User: The target is a DUF3253 domain-containing protein from Fodinicurvata: MSREAPEPEKQNTALSEDGLDPLAETILELLRDAEPGKTITPTDAARTYAATRPEAKKSRELWRRYLPAARQQALFLARRGDITIYRRGVPQDPHAPVKGLIRLGLASPQS

The starting nanobody, numbered sequentially along its chain, is: QVKLEESGGGLVQAGRSLRLSCAASEHLSNYPINGWFRQAPGKERESVAVIFRSGRRISYADSVKGRFTISRDNAKKTLYLQMNSLKPEDTAVYYCAAFYLSYPFTWSWGQGTQVTVSS

Predicted starting complex, target first:
């Protein structure tokens, strides 16, 4: 059985007021701060979150560790209706598999 | 490139308070995150407090949680760090920082202000 880590602190695992993963919150913060109609990538979210982590001082490539989770959280947010996932500019169905390079935007009216 | 200039450091007895200020050459809300870092003698620079552009999300190092408060006045282009209940372990050079979400994807730093906490 894994030993209990030192008492969890809020710096790395605390959920937001909605119970959101910190990476999901980072996605939303970046999108709310972007110009209307602008998109970001899961890499942007991973880089931003990594920059806040204490471990960042040991590796400038730390963001790579967060990239799979950032894609996962983007899918979660899209399924909630908070964001739209785009592939080559085309909105994707968040309930279907989405592969390849994606961009993320605040949810907008569907065509 | 943003210019950042810290002030408010000094020598203070343990248990007392200091307030650091950081004057920025542009609005800090132009950057997705802003923060305070510190570097003690012989140690690597470490994050102390980070605030996102919106001001709704803030993160503190465990060692300062409950004692330090980051805040920002966007109109004055100023970032603050209120440091209460100071301890000798808080002795460090404190740096204001703004994060670039474009190449080279790194923090821009001020020159730093020394905080020394005596027993």
């Amino acid at each position: 059985m894994s030993r209990e880590a030192p008492e969890p602190e809020k710096q790395n695992t605390a959920l937001s007021e909605d119970g959101l993963d910190p990476l999901a919150e980072t996605i939303l913060e970046l999108l709310r701060d972007a110009e209307p109609g602008k998109t970001i990538t899961p890499t942007d979210a991973a880089r931003t979150y990594a920059a806040t982590r204490p471990e960042a001082k040991k590796s400038r490539e730390l963001w790579r560790r967060y990239l799979p989770a950032a894609r996962q959280q983007a899918l979660f947010l899209a399924r909630r209706g908070d964001i739209t996932i785009y592939r080559r500019g085309v909105p994707q169905d968040p309930h279907a598999p989405v592969k390849g390079l994606i961009r993320l935007g605040l949810a907008s009216p569907q065509s | 490139q943003v210019k950042l200039e810290e002030s408010g450091g000094g020598l203070v007895q343990a248990g007392r308070s200091l307030r650091l200020s950081c004057a920025a050459s542009e609005h800090l809300s132009n950057y997705p995150i802003n923060g305070w870092f510190r570097q003690a003698p012989g140690k690597e620079r470490e994050s102390v407090a980070v605030i996102f552009r919106s001001g709704r999300r803030i993160s503190y190092a465990d060692s300062v949680k409950g004692r330090f408060t980051i805040s920002r006045d966007n109109a004055k282009k100023t970032l603050y760090l209120q440091m209460n209940s100071l301890k000798p372990e808080d002795t460090a050079v404190y740096y204001c920082a703004a994060f670039y979400l474009s190449y080279p994807f790194t923090w821009s730093w001020g020159q730093g202000t020394q905080v020394t906490v005596s027993s």

Model: The structures and outcomes discussed here are computed by a structural model and have not been verified by measurement.

User: The first step is L101I, in the binder's CDR3. What happens?

Model: It is predicted to be damaging. L101 rests against target L30 and D44, while the mutant cannot be placed reliably. Isoleucine is just as hydrophobic but branches closer to the backbone, so shape may matter here. The starting design remains the parent sequence, the best so far and the base for the next step.

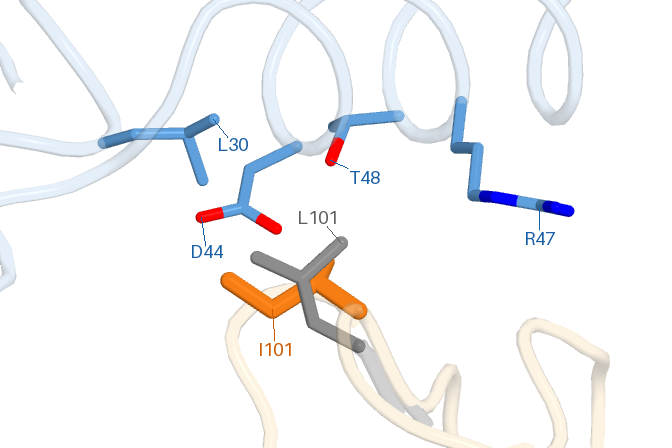
L101I near target L30, D44, R47 and T48, with the old side chain gray, the new one orange and target residues blue. In every panel, a dashed line is a polar contact in that particular model; the text counts only contacts that most of the models share.

User: What if L101I is combined with R56W in CDR2?

Model: The pair is predicted to be severely damaging. R56W removes a positive charge near target R32, which might seem helpful, but no dependable binding arrangement emerges. The loss exceeds that of L101I alone, suggesting that tryptophan adds a problem in this background.

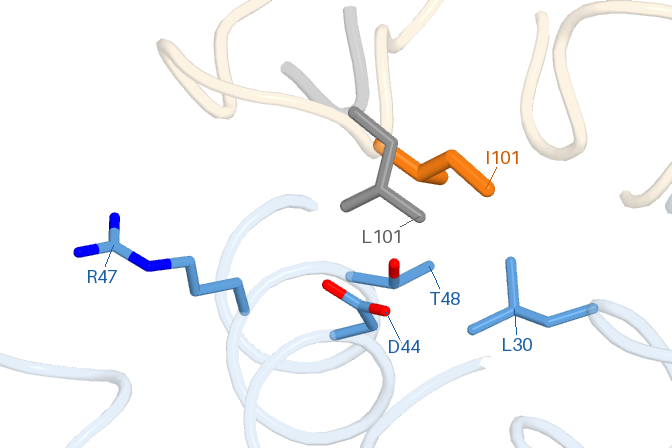
L101I with target L30, D44, R47 and T48.

User: How about S54N in CDR2 with F99L in CDR3?

Model: These too are predicted to be very damaging. In the parent sequence, S54 hydrogen-bonds to target E29, and F99 lies against target R47, T48 and A51. A longer polar side chain or the loss of the ring could disturb those contacts, but the mutant's placement is too uncertain to tell.

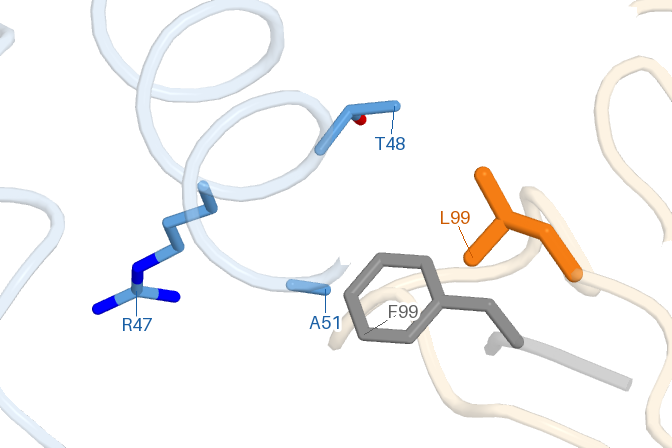
F99L beside target R47, T48 and A51.

User: What does F52Y do in CDR2?

Model: It is predicted to be tolerated, with essentially no change. Either ring sits against target E29, and the added hydroxyl finds no hydrogen-bond partner on the target. Binder R57 loses its hydrogen bond to target T26. The parent sequence keeps F52.

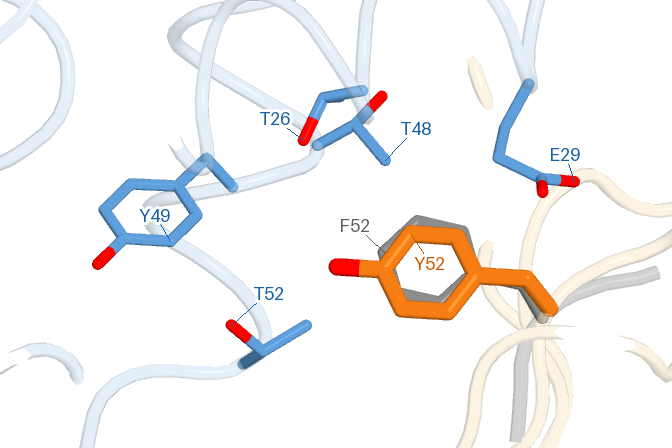
F52Y among target T26, E29, T48, Y49 and T52.

User: And S54G with R56F?

Model: This step is predicted to be damaging, and it leaves the binder's position uncertain. Glycine has no hydroxyl to offer target E29, which may outweigh any relief from removing the charge near target R32. Neither mutation is seen alone.

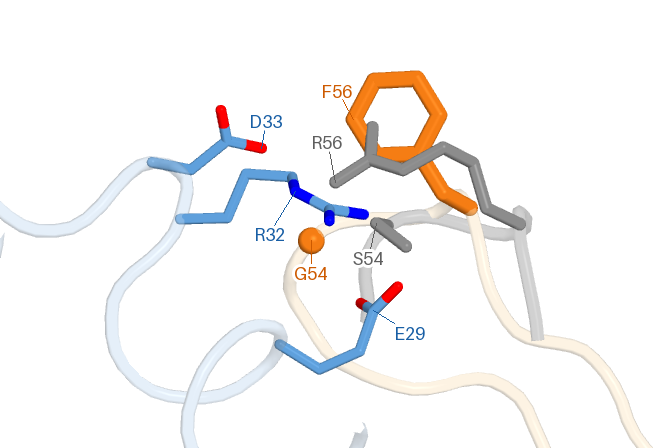
R56F and S54G near target E29, R32 and D33.

User: What about F52P with L101F?

Model: Together they are predicted to be highly damaging, and no convincing complex forms. Proline removes the ring that meets target E29 and constrains the backbone, while phenylalanine may be too bulky beside target L30 and D44. Either could be responsible.

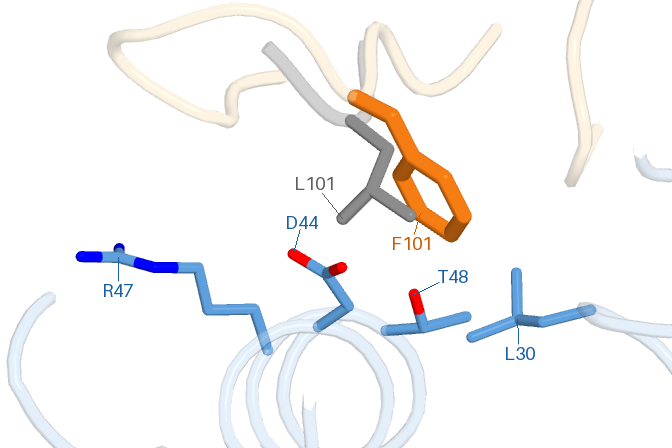
L101F with target L30, D44, R47 and T48, the variant overlaid on the earlier design's pose.

User: Suppose the mutations are F52T and S54D.

Model: That is predicted to be severely damaging. Both parent residues contact target E29. Threonine offers it less surface, and aspartate replaces a hydrogen-bond donor with a like charge. Repulsion is plausible, though there is no trustworthy placement to confirm it.

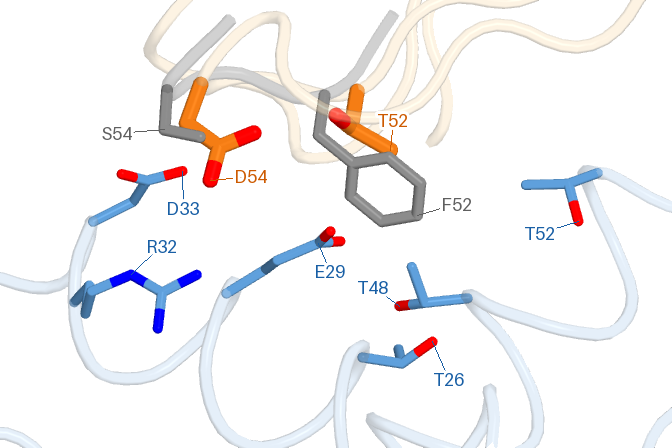
S54D and F52T with target T26, E29, R32, D33, T48 and T52.

User: How does I33L in CDR1 fare with S59G in CDR2?

Model: The combination is predicted to be advantageous. I33 touches target T48, whereas L33 also reaches A51 and T52 along the same helix, whose methyl groups suit a nonpolar partner. Position 59 makes no lasting target contact either way, and binder R57 loses its hydrogen bond to target T26. Leucine's wider reach may explain the gain, although glycine could contribute indirectly. Both mutations enter the parent sequence.

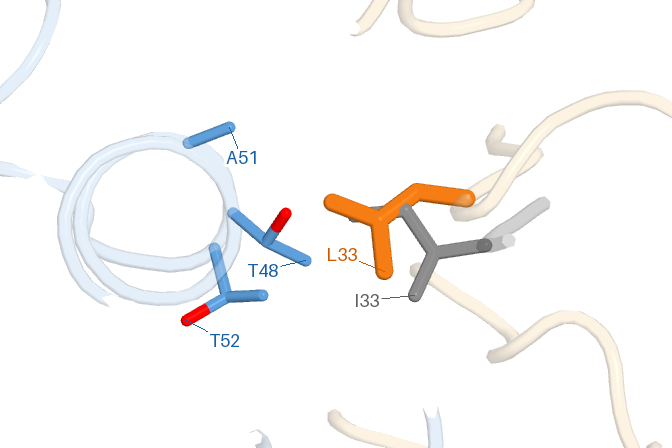
I33L against target T48, A51 and T52.

User: What does L101H do to that new parent sequence?

Model: It is predicted to be very damaging. L101 now touches target R47 as well as L30 and D44, but with histidine the binder has no well-defined position. A flat, polar ring probably substitutes poorly for leucine's nonpolar tip.

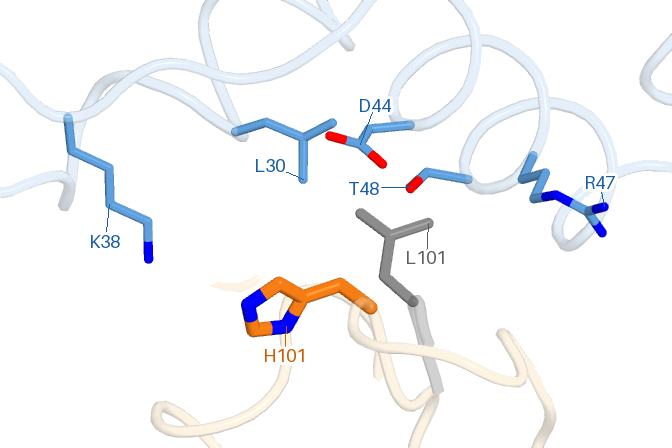
L101H near target L30, K38, D44, R47 and T48.

User: And L33D with L101F?

Model: The step is predicted to be strongly damaging, with no reliable placement. Aspartate would put a charge where leucine covers target T48, A51 and T52, and the contacts of binder L101 are altered at the same time, so the blame cannot be divided.

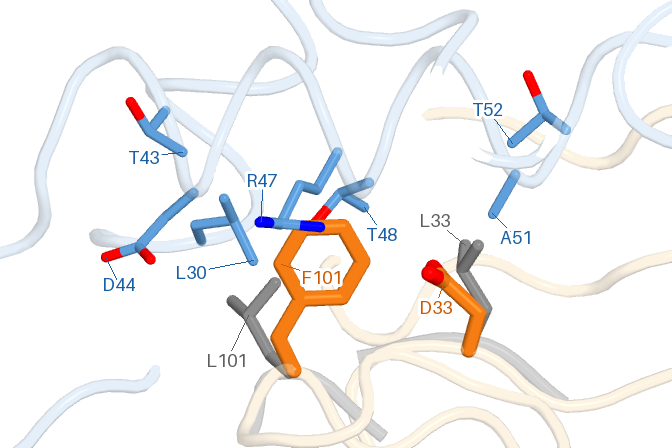
L101F and L33D with target L30, T43, D44, R47, T48, A51 and T52, the variant overlaid on the earlier design's pose.

User: What happens with I58M in CDR2 plus L101I?

Model: They are predicted to be severely damaging. I101 keeps target L30 and D44 but loses R47. M58 grazes target K10, where I58 had no consistent contact, and binder V50 settles against target T52. These modest changes do not account for so large a loss.

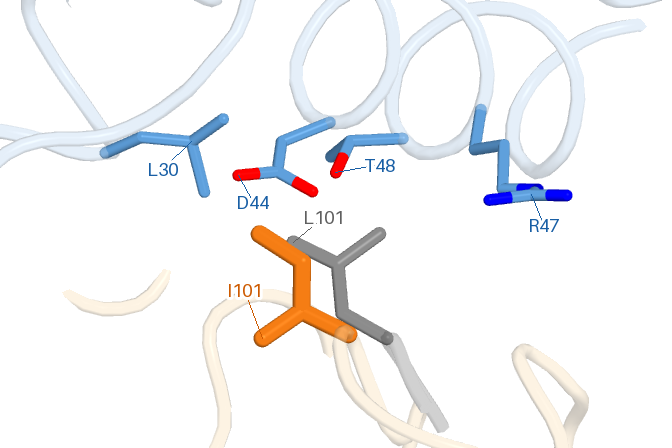
L101I beside target L30, D44, R47 and T48.

User: How about V50F in CDR2 with F105L in CDR3?

Model: This pair is predicted to be damaging. F50 presses on target T52, which valine only brushes, and L105 still meets target R47. Binder F99 gains contact with target T48, while binder L101 loses R47. An aromatic face may suit arginine better than leucine does, but V50F could also be the cause.

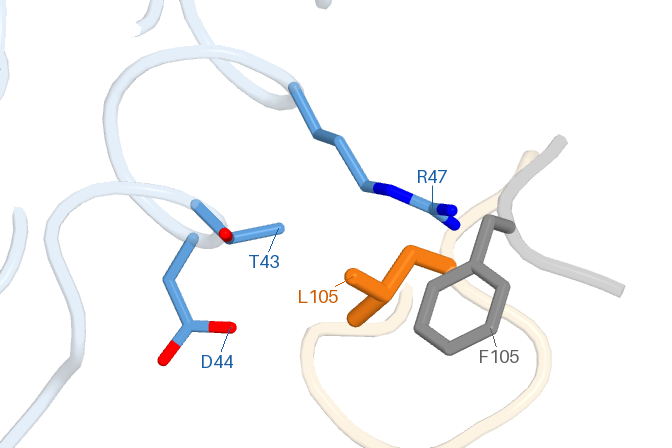
F105L near target T43, D44 and R47.

User: And S54R with F105P?

Model: Those mutations are predicted to be highly damaging, leaving the complex unresolved. Arginine could pair with target E29, but it is far larger than serine and would approach target R32. Proline removes the aromatic contact with target R47 and may distort CDR3.

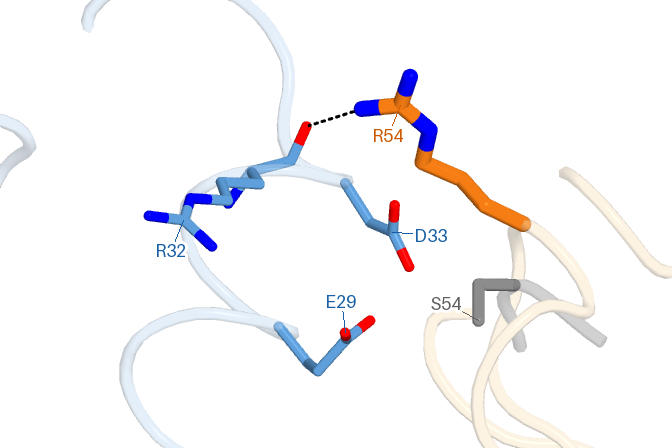
S54R with target E29, R32 and D33.

User: What is the effect of F105Y?

Model: It is predicted to be advantageous. The ring stays against target R47, now also touches T43 and D44, and hydrogen-bonds to D44. Tyrosine likely fits because it keeps the aromatic face while offering a hydroxyl to the acid. Binder F99 gains target T48, and binder L101 lets go of R47. Y105 joins the parent sequence.

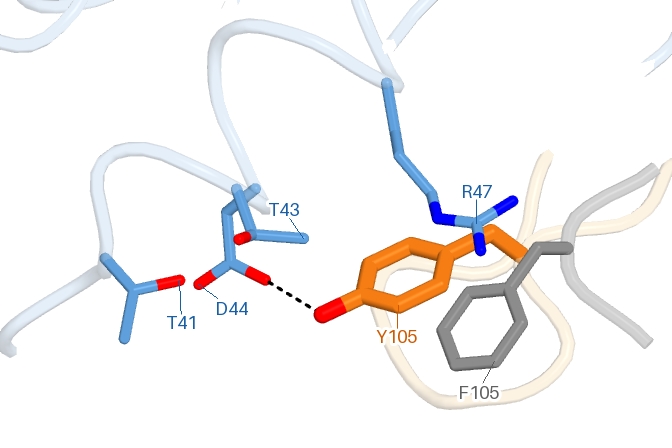
F105Y among target T41, T43, D44 and R47.

User: What about F52H with W107L in CDR3?

Model: In combination they are predicted to be very damaging. F52 lies against target E29 and T52, and W107 covers target A51. Both replacements offer less nonpolar surface, a possible reason why the mutant cannot be positioned with any certainty.

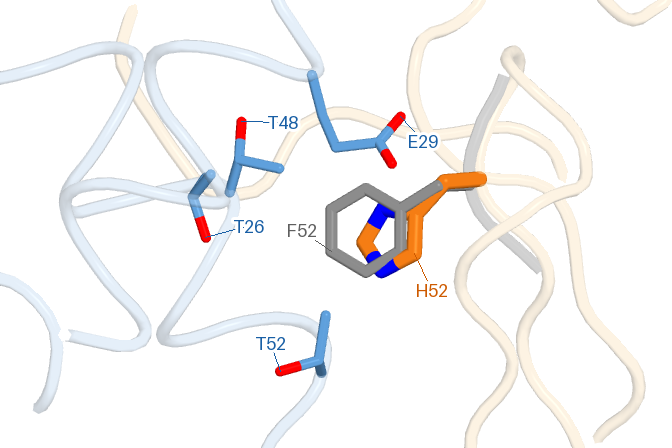
F52H with target T26, E29, T48 and T52, the variant overlaid on the earlier design's pose.

User: How does R57Y in CDR2 turn out?

Model: The mutation is predicted to be damaging. In the current parent sequence, R57 runs along target E25 and E29, forms a salt bridge with E25 and hydrogen-bonds to T26. Tyrosine holds none of these. Binder R56 takes over the salt bridge, and binder R53 bonds to the backbone of target L30, apparently without making up the loss. This acidic patch seems to favor a long, positive side chain.

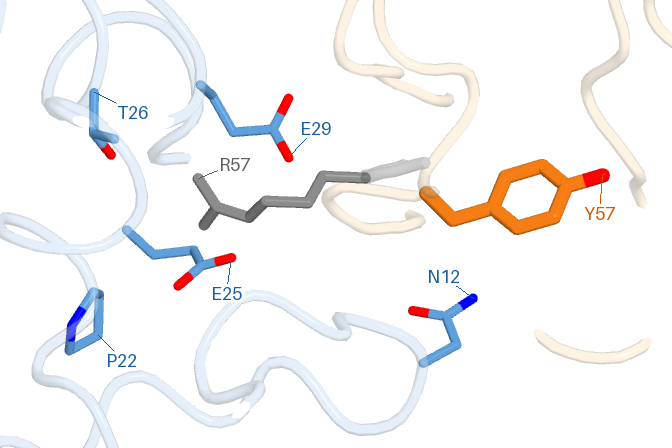
R57Y near target N12, P22, E25, T26 and E29.

User: And R57Y together with R53Y, also in CDR2?

Model: That step is likewise predicted to be damaging. Y53 touches target D33 as R53 does, while Y57 lies against target L15, giving up the salt bridge and hydrogen bond. Binder F52 trades target T52 for T48. Since R57Y is damaging alone, the result says little about R53Y.

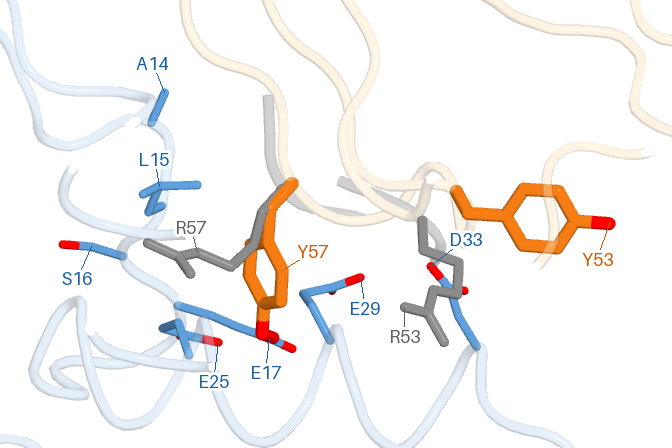
R57Y and R53Y with target A14, L15, S16, E17, E25, E29 and D33, the old binder overlaid on the new pose.

User: What do V50T and S54T do?

Model: They are predicted to be damaging. T50, like valine, only skims target T52. T54 keeps the hydrogen bond to target E29 and touches E29 and R32, but loses serine's backbone hydrogen bond with target D33. The binder shifts: its F52 gains target T48, its L33 loses T48, and its R53 bonds to the backbone of target L30. The extra methyl at 54 may crowd the site, though its effect is not isolated.

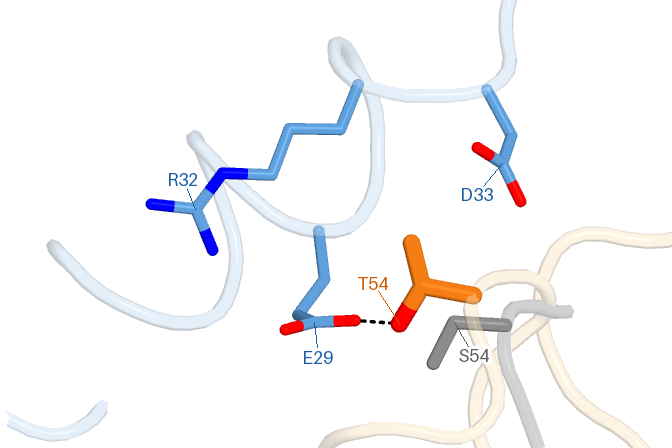
S54T beside target E29, R32 and D33.

User: How about F52W with F99W?

Model: This step is predicted to be advantageous. W52 keeps target E29 and exchanges T52 for T26 and T48, spanning two helices. W99 retains target R47, T48 and A51 and adds a hydrogen bond to T48. As the binder shifts, its R53 and R57 bond to the backbones of target L30 and P22, respectively. Tryptophan's broader ring and NH donor plausibly suit this partly polar surface, but neither mutation can take sole credit. Both are kept.

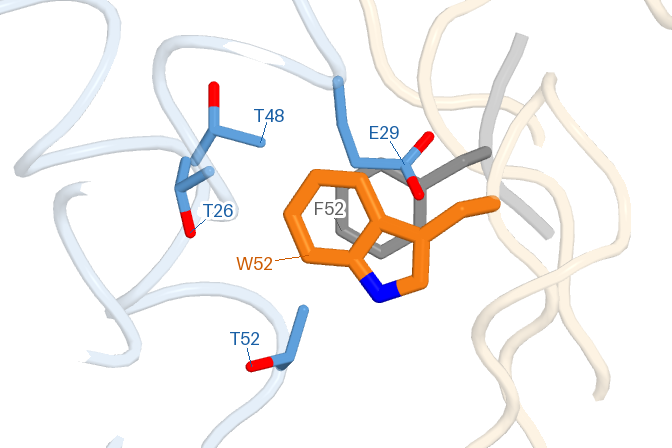
F52W against target T26, E29, T48 and T52.

User: Which design is best overall?

Model: The one carrying I33L, F52W, S59G, F99W and F105Y is predicted to be far better than the start, with a confidently modelled interface: QVKLEESGGGLVQAGRSLRLSCAASEHLSNYPLNGWFRQAPGKERESVAVIWRSGRRIGYADSVKGRFTISRDNAKKTLYLQMNSLKPEDTAVYYCAAWYLSYPYTWSWGQGTQVTVSS

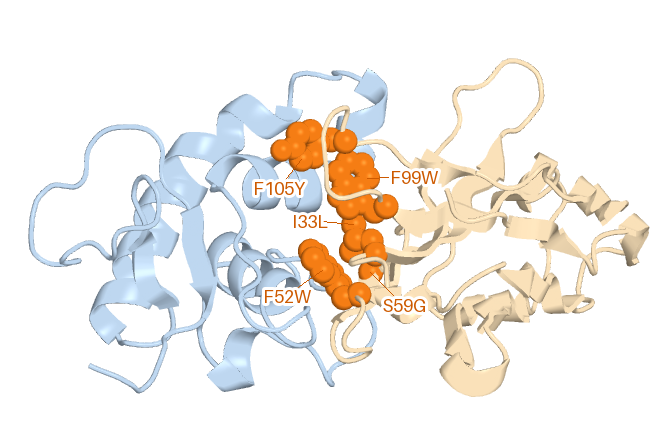
The final complex, with the target pale blue, the binder pale orange and side chains that differ from the start shown as orange spheres.

User: What does this target want from a binder?

Model: The predictions favor broad aromatic and aliphatic side chains across its helices, supported by well-placed hydrogen bonds. On the binder, that means W52 over target T26, E29 and T48, and W99 over target R47, T48 and A51. Binder Y105 lies on target R47 and bonds to D44. Leucines suit position 33, against target T48 and T52, and position 101, against target L30 and D44, while binder P32 and W107 cover target L30 and A51, respectively.

Near target E25, T26 and E29, the predictions favor a small hydrogen-bond donor at binder position 54 and arginine at 57. Binder R53 adds a bond to the target backbone, and framework E46 pairs with target K57.

They disfavor isoleucine or histidine at binder position 101 and tyrosine at 57. With less certainty, because the mutations come in pairs, they also argue against replacing S54, shrinking the aromatics at 52, 99, 105 or 107, or putting a charge at 33. Binder R56 remains close to the like charge of target R32, yet neither step that replaces it with an aromatic residue is predicted to help.